User: The target is the bacterial protein YdfA.

Target sequence: MDEERVFSLSYEQLTRFAERRIRECNLDSQGAIYLCESAKAGAVLIFWHELAINGYASMNAIKRQELIDADFQRLRKLIWPEDDR

Starting antibody Fv, numbered sequentially along each chain: VH: EVQLQESGPSLVKPSQTLSLTCSVTGDSFEFNVWSWIRKFPGNKLEYMGYIFYNDKTEYHPSLKSRISITRDTSKNQHYLQLSSVTTEDTATYYCANFLLGYWGEGTLVTVSA VL: DIVLTQSPATLSVTPGDSVSLSCRASQSVSNYLHWYQQKSHESPRLLIKYATTLESGIPSRFSGSGSGTDFTLSINSVETEDFGMYFCQQLGGDPVTFGGGTKLEIK

Folding the sequences together gives this model.
Amino acid sequence: MDEERVFSLSYEQLTRFAERRIRECNLDSQGAIYLCESAKAGAVLIFWHELAINGYASMNAIKRQELIDADFQRLRKLIWPEDDR
Amino acid sequence: EVQLQESGPSLVKPSQTLSLTCSVTGDSFEFNVWSWIRKFPGNKLEYMGYIFYNDKTEYHPSLKSRISITRDTSKNQHYLQLSSVTTEDTATYYCANFLLGYWGEGTLVTVSA
Amino acid sequence: DIVLTQSPATLSVTPGDSVSLSCRASQSVSNYLHWYQQKSHESPRLLIKYATTLESGIPSRFSGSGSGTDFTLSINSVETEDFGMYFCQQLGGDPVTFGGGTKLEIK
């Protein structure tokens, strides 16, 4: 079995990359197009979250979880606003 | 990892209301969009409608007067009701997520006097 | 409604042949076009999303091309497990619609 290769990104870099991809989706659209675009953006958010929670190997878990939760809610609102007017 | 299962009667009489339930397991996202599709004899597929995370619905225009899609998030279920059925509503009914990456097994519903 | 016309209706081939299936939209759907496979007594399976993106777990012998109104699903070296129905679906206009399907069958 091959050895695992290690690379690093800061949490801030990872979050910026995710936000960029989410904002590139056409989330101002409506109907079926919006549902397609929000599904794409949602996949980015889910992947970012998985990387974020697994990337905290040596950090204060409670403090970092609060940060991750705050950014998750902020990014989620870019995709699915609370009000659908 | 997401599994869907349709349930309901397999035989419905004309003029009655067809009622089906979709039970979803393995999905924890409240913002999923769930849909109903039917396959007619002869392999024609029709996208019937869907329900959003905020209970907004979108229906195929030809069904809009007869269709209702609802959900119960506490049971992780969504429901199809199609009123005033005729023999032309005989089909295999599927529930699925909006993008149709996850489909139920389908249930054949026959409308017959 | 946006009409999707699939051709041919039936395609008879020998395993090992390479084939192309056509889907034409009555108006532009951009890249919001998906391809599904449905074998007898099974639920449809997503193959290609957004015209060209291969779904995870789908063999690389499947590929999609096109945008706008003309789309193609290609199968390089058909295997016996590939026989069945193939449907295109557009999500670029409301309501969402499907094509009439192409049956891929053994010669």
């Amino acid at each position: 079995m091959d050895e695992e290769r290690v690379f690093s990104l800061s949490y801030e870099q990872l979050t910026r990359f995710a936000e960029r991809r989410i904002r590139e989706c056409n989330l101002d659209s409506q109907g079926a197009i919006y549902l397609c675009e929000s599904a794409k953006a949602g996949a980015v958010l889910i992947f970012w979250h998985e990387l974020a929670i697994n990337g905290y190997a040596s950090m204060n878990a409670i403090k970092r979880q609060e940060l991750i939760d705050a950014d998750f809610q902020r990014l989620r609102k870019l995709i699915w606003p609370e009000d659908d007017r | 990892e997401v599994q869907l299962q349709e349930s309901g009667p397999s035989l419905v009489k004309p003029s009655q209301t067809l009622s089906l339930t979709c039970s979803v397991t393995g999905d924890s996202f409240e913002f999923n969009v769930w849909s109903w599709i039917r396959k007619f004899p002869g392999n024609k597929l029709e996208y019937m409608g869907y329900i959003f995370y905020n209970d907004k619905t979108e229906y195929h225009p030809s069904l809009k007067s007869r269709i209702s899609i609802t959900r119960d998030t506490s049971k992780n279920q969504h429901y199809l009701q199609l009123s005033s059925v005729t023999t032309e509503d005989t089909a295999t009914y599927y529930c699925a997520n909006f993008l149709l990456g996850y489909w139920g097994e389908g249930t054949l519903v026959t409308v017959s006097a | 409604d946006i009409v999707l016309t699939q051709s041919p209706a039936t395609l008879s081939v020998t395993p090992g042949d390479s084939v192309s299936l056509s889907c034409r939209a009555s108006q532009s759907v951009s890249n919001y076009l998906h391809w599904y496979q449905q074998k007898s007594h099974e639920s449809p399976r997503l193959l290609i999303k957004y015209a060209t993106t291969l779904e995870s777990g789908i063999p690389s012998r499947f590929s999609g091309s096109g945008s706008g109104t003309d789309f193609t699903l290609s199968i390089n070296s058909v295997e016996t497990e590939d026989f069945g129905m193939y449907f295109c679906q557009q999500l670029g206009g409301d309501p969402v619609t499907f094509g009439g399907g192409t049956k891929l069958e053994i010669k």

Reply: All structures and binding effects here come from computation, not measurement.

User: What happens in the first step, with heavy-chain F to Y at position 31 and N to S at position 54?

Reply: Predicted affinity is higher, and this design becomes the reference. In CDR-H1, Y31 keeps the phenylalanine's packing against target R76 and W80, and its hydroxyl allows a new hydrogen bond to R76. In CDR-H2, S54 gives up a hydrogen bond to target D84 and only grazes R85. The new bond plausibly outweighs the lost one, though neither mutation is tested alone.

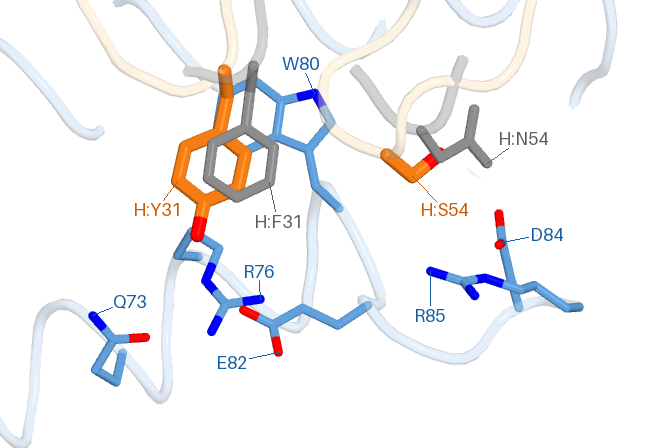
Heavy-chain F to Y at position 31 and N to S at position 54 near target R76, W80, D84 and R85, with old side chains gray, new ones orange and the target blue. Dashes in these pictures mark polar contacts in a single prediction; the text goes by what most predictions agree on, which may be fewer bonds.

User: And heavy-chain L to P at position 99 with light-chain D to N at position 94?

Reply: Predicted binding is sharply reduced, so the reference stays. No reliable complex emerges, leaving only the old contacts to reason from. L99 in CDR-H3 rests against target A39, and D94 in CDR-L3 hydrogen-bonds to the backbone of target A32. Proline may distort its loop, while neutral asparagine may accept that bond less strongly.

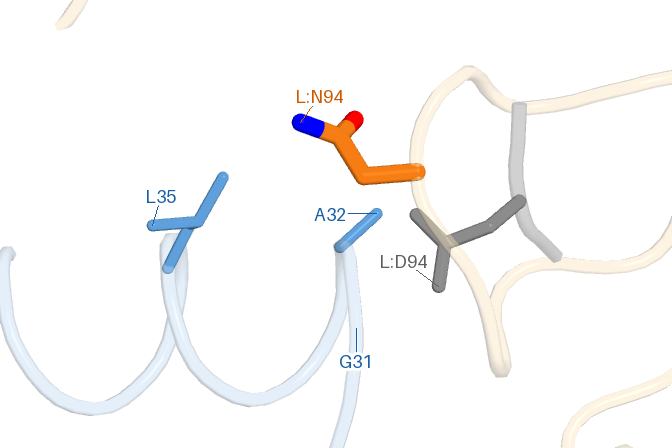
Light-chain D to N at position 94, beside target G31, A32 and L35.

User: What about heavy-chain Y to F at position 31 and light-chain G to Y at position 92?

Reply: The pair is computed to be highly unfavorable and is dropped. The binding mode becomes uncertain. Phenylalanine cannot hydrogen-bond to target R76, but the starting design docks with it, so suspicion falls more on light-chain position 92. Glycine there just brushes target I33, and tyrosine may not fit.

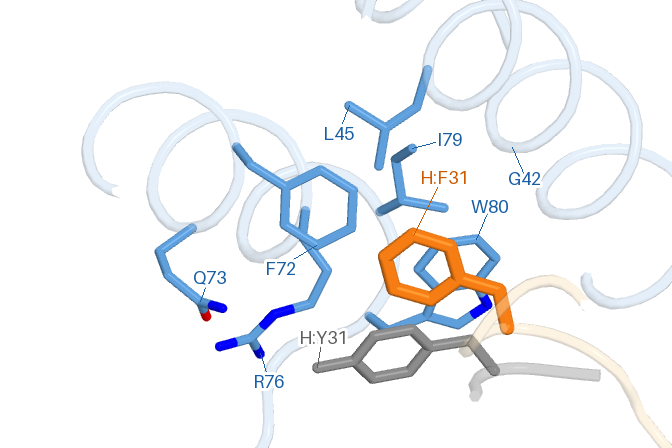
Heavy-chain Y to F at position 31, overlaid on the reference pose near target R76 and W80.

User: How does the heavy chain take Y to R at position 31 and K to R at position 56?

Reply: Predicted affinity is lower, and the reference is unchanged. R31 still lies against target W80, but loses the packing and hydrogen bond with R76 and puts a positive charge near that arginine. Position 56 has no lasting target contact either way. Light-chain Y32 gains packing on target E37, apparently too little to offset the likely repulsion.

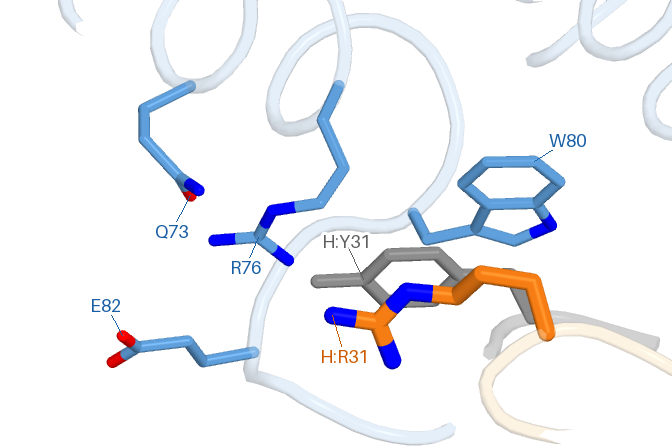
Heavy-chain Y to R at position 31, with target Q73, R76, W80 and E82.

User: Next, heavy-chain F to L at position 29 and light-chain L to D at position 91?

Reply: These are predicted to be very harmful and are not kept. The antibody has no dependable placement. In the reference, F29 of CDR-H1 contacts target I46 and W80, and L91 of CDR-L3 contacts target C36. Leucine may cover less of the first patch, and aspartate would bring charge into a nonpolar contact.

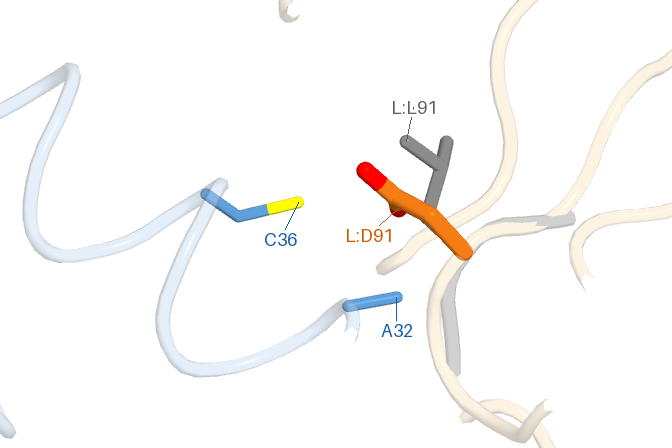
Light-chain L to D at position 91, overlaid on the reference pose beside target A32 and C36.

User: Suppose the light chain gets L to G at position 91 and G to L at position 92.

Reply: Predicted affinity is far lower, so the reference holds. The swap yields no convincing pose. It removes the side chain that touches target C36 and adds bulk near I33. A leucine one position along probably points elsewhere, and moving the glycine may reshape the loop.

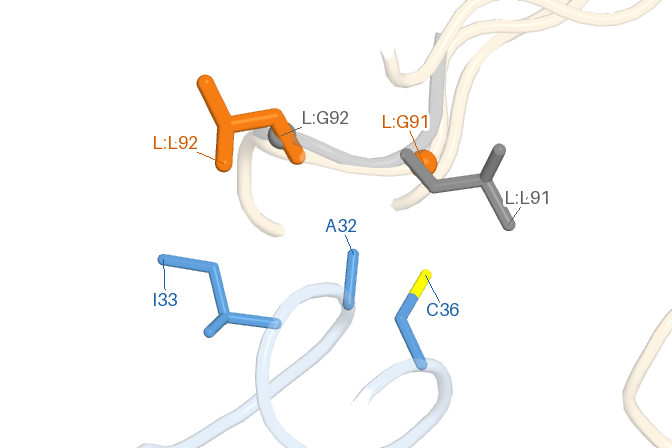
Light-chain L to G at position 91 and G to L at position 92, near target A32, I33 and C36.

User: What comes of heavy-chain Y to F at position 53 with light-chain D to P at position 94?

Reply: The step is computed to be strongly unfavorable and is discarded. Its docking is unresolved. Y53 in CDR-H2 leans on target W80, which phenylalanine could in principle also do. Proline looks more disruptive, since it lacks a side-chain partner for the target's A32 backbone and stiffens the loop, but the effects cannot be separated.

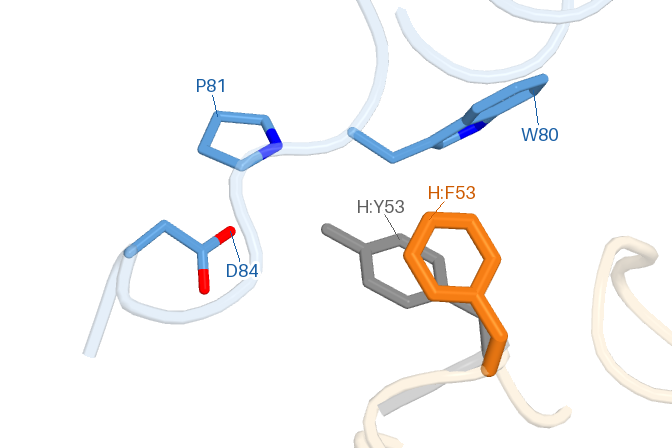
Heavy-chain Y to F at position 53, overlaid on the reference pose with target W80, P81 and D84.

User: And heavy-chain Y to I at position 50 plus light-chain Y to Q at position 32?

Reply: Predicted binding is greatly reduced, and neither mutation is kept. No trustworthy pose remains. Heavy-chain Y50 normally covers target L35, while Y32 in CDR-L1 sits against target I33 and C36 and hydrogen-bonds to E37. Isoleucine has less reach, and glutamine can hydrogen-bond but lacks the broad ring that seems to suit this helical surface.

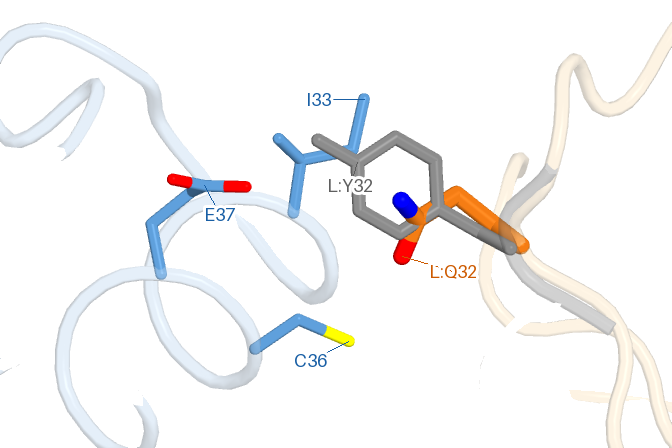
Light-chain Y to Q at position 32, overlaid on the reference pose with target I33, C36 and E37.

User: How about heavy-chain F to L at position 52 and light-chain N to S at position 31?

Reply: Together they are predicted to be helpful, giving a new reference. In CDR-H2, leucine takes over the phenylalanine's hydrophobic contact with target L35. Light-chain position 31 makes no consistent target contact before or after. The contacts do not explain the gain, though they suggest position 52 need not be aromatic.

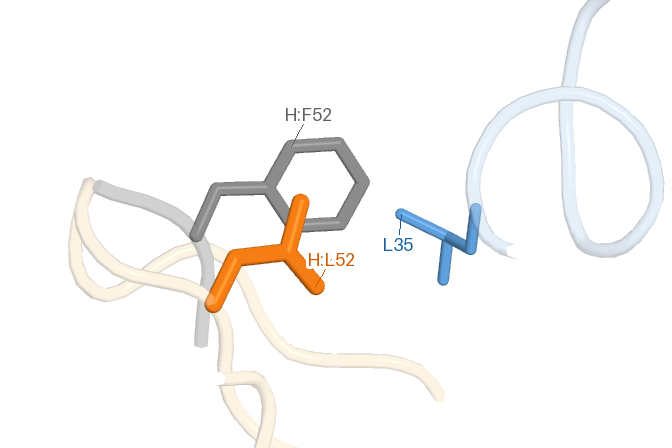
Heavy-chain F to L at position 52, beside target L35.

User: What follows from heavy-chain L to Y at position 99 and light-chain Y to W at position 32?

Reply: Predicted affinity is much lower, and the reference stands. The complex cannot be modelled with confidence. L99 nestles against target C36 and A39, while Y32 contacts target I33, C36 and E37. Larger side chains may crowd the space around C36, and tryptophan also lacks the hydroxyl suited to bonding with E37.

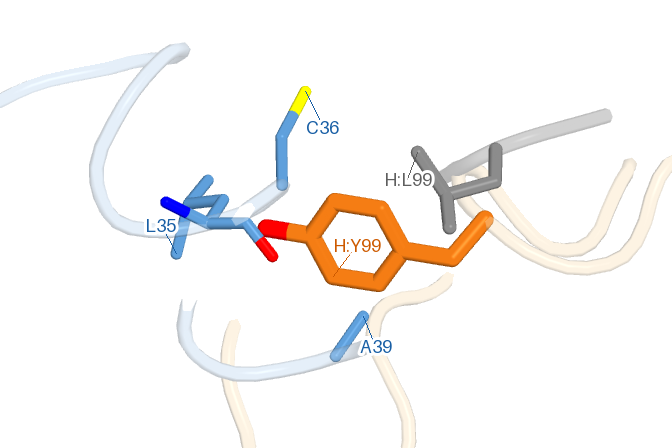
Heavy-chain L to Y at position 99, overlaid on the reference pose near target L35, C36 and A39.

User: Now the heavy chain has L to F at position 52, S to E at position 54 and L to V at position 99. What is the effect?

Reply: Predicted binding is improved, and all three enter the reference. The pose shifts, and the restored F52 reaches target Y34 as well as L35. Where serine had no stable contact, E54 lies against target E82 and D83 and hydrogen-bonds to the D83 backbone, despite the nearby negative charge. V99 keeps target C36 and trades A39 for L35. Heavy-chain Y53 also gains a hydrogen bond to the target's P81 backbone, while heavy-chain F98 leaves A32. A closer hold on the target's P81 to D83 loop may explain the gain, but no single mutation can be credited.

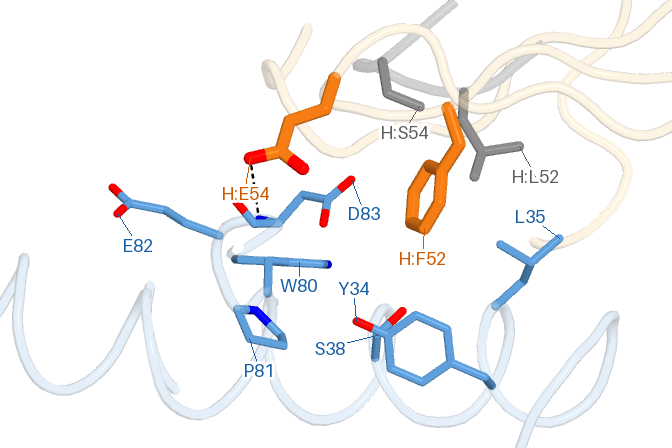
Heavy-chain L to F at position 52 and S to E at position 54, with target Y34, L35, P81, E82 and D83.

User: What about heavy-chain E to Q at position 54 and V to T at position 99, with light-chain G to L at position 92?

Reply: The combination is predicted to be severely harmful and is set aside. It has no credible pose. Glutamine would remove the like charge near target D83, but threonine puts a hydroxyl where valine meets target L35 and C36. Light-chain G92, next to target I33, again gains bulk, a recurring suspect.

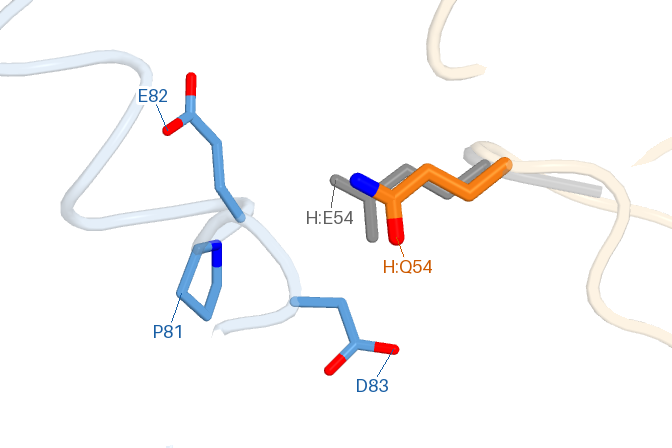
Heavy-chain E to Q at position 54, overlaid on the reference pose near target P81, E82 and D83.

User: And light-chain Y to L at position 32 with L to E at position 91?

Reply: Predicted affinity falls steeply, so the reference is retained. The docking is again unreliable. Both original residues touch target C36. Leucine at position 32 cannot hydrogen-bond to target E37, and glutamate at position 91, like aspartate earlier, would be costly to bury.

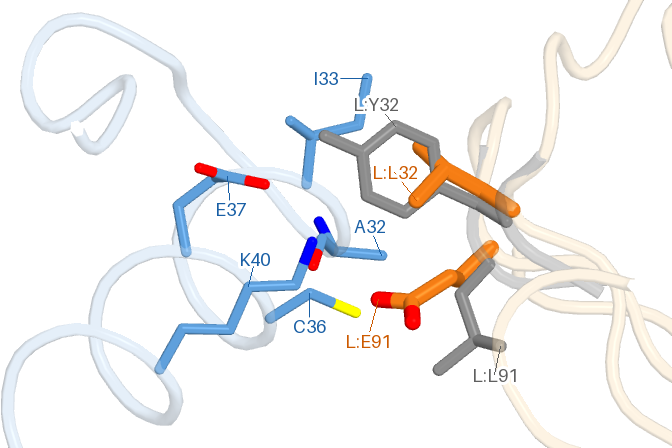
Light-chain Y to L at position 32 and L to E at position 91, overlaid on the reference pose near target I33, C36 and E37.

User: How does heavy-chain Y to F at position 31 fare with light-chain G to Y at position 92 and D to S at position 94?

Reply: This is computed to be very unfavorable and is not carried forward. No clear binding mode appears. It repeats the third step's mutations, removing the hydroxyl near target R76 and adding a ring near I33. Serine may also be too short to match D94, which touches target G31 and bonds to the A32 backbone.

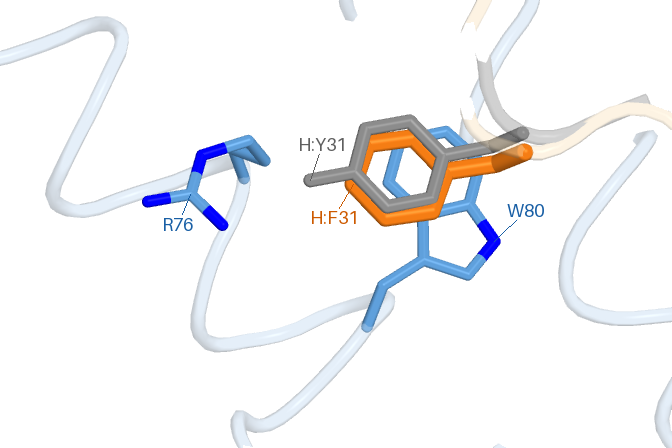
Heavy-chain Y to F at position 31, overlaid on the reference pose beside target R76 and W80.

User: What happens with heavy-chain F to T at position 52 and light-chain Y to V at position 50?

Reply: Predicted binding is heavily reduced, leaving the reference in place. T52 keeps target L35 but loses Y34, and V50 in CDR-L2 loses the tyrosine's contacts with target C36 and K40. The pose moves, breaking the hydrogen bonds from heavy-chain Y53 and E54 to the target's P81 and D83 backbone, along with E54's packing on E82. The smaller side chains seem unable to brace the antibody in position.

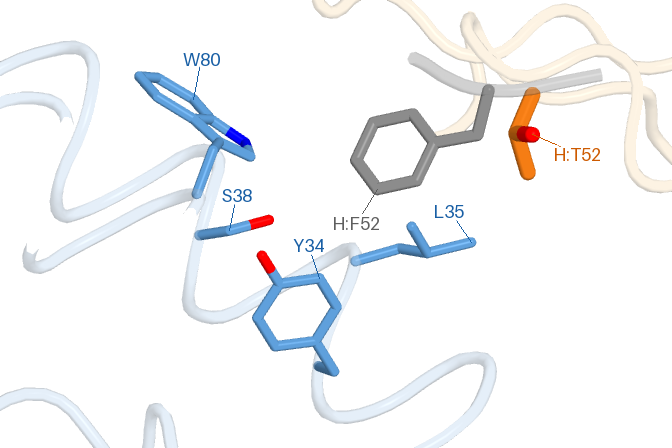
Heavy-chain F to T at position 52, with target Y34, L35, S38 and W80.

User: Which design is best overall, and what does this target want?

Reply: The eleventh step's design has far higher predicted affinity than the start and a confidently modelled interface. Its new residues are heavy-chain Y31, E54 and V99 and light-chain S31.

Final sequence: VH: EVQLQESGPSLVKPSQTLSLTCSVTGDSFEYNVWSWIRKFPGNKLEYMGYIFYEDKTEYHPSLKSRISITRDTSKNQHYLQLSSVTTEDTATYYCANFVLGYWGEGTLVTVSA VL: DIVLTQSPATLSVTPGDSVSLSCRASQSVSSYLHWYQQKSHESPRLLIKYATTLESGIPSRFSGSGSGTDFTLSINSVETEDFGMYFCQQLGGDPVTFGGGTKLEIK

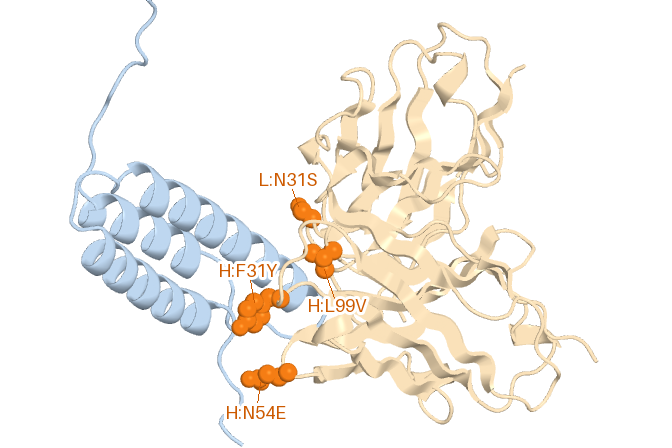
The final complex, with the target pale blue, the antibody pale orange and side chains that differ from the start as orange spheres.

The predictions favor hydrophobic cover for target L35 and C36, from heavy-chain V33, Y50, F52, F98 and V99 and light-chain Y32, Y50 and L91. Leucine also appears in improved designs at heavy-chain positions 52 and 99. Around target W80 they favor the aromatic heavy-chain F29, Y31 and Y53. Hydrogen bonds complete the interface: heavy-chain Y31 to R76, Y53 to the P81 backbone and E54 to the D83 backbone, and light-chain Y32 to E37 and D94 to the A32 backbone.

They disfavor positive charge beside target R76, acids at light-chain position 91, bulk at light-chain position 92, and replacing light-chain Y32, Y50 or D94. Proline, tyrosine and threonine at heavy-chain position 99 also look risky. Every step combines mutations, so these preferences remain inferences.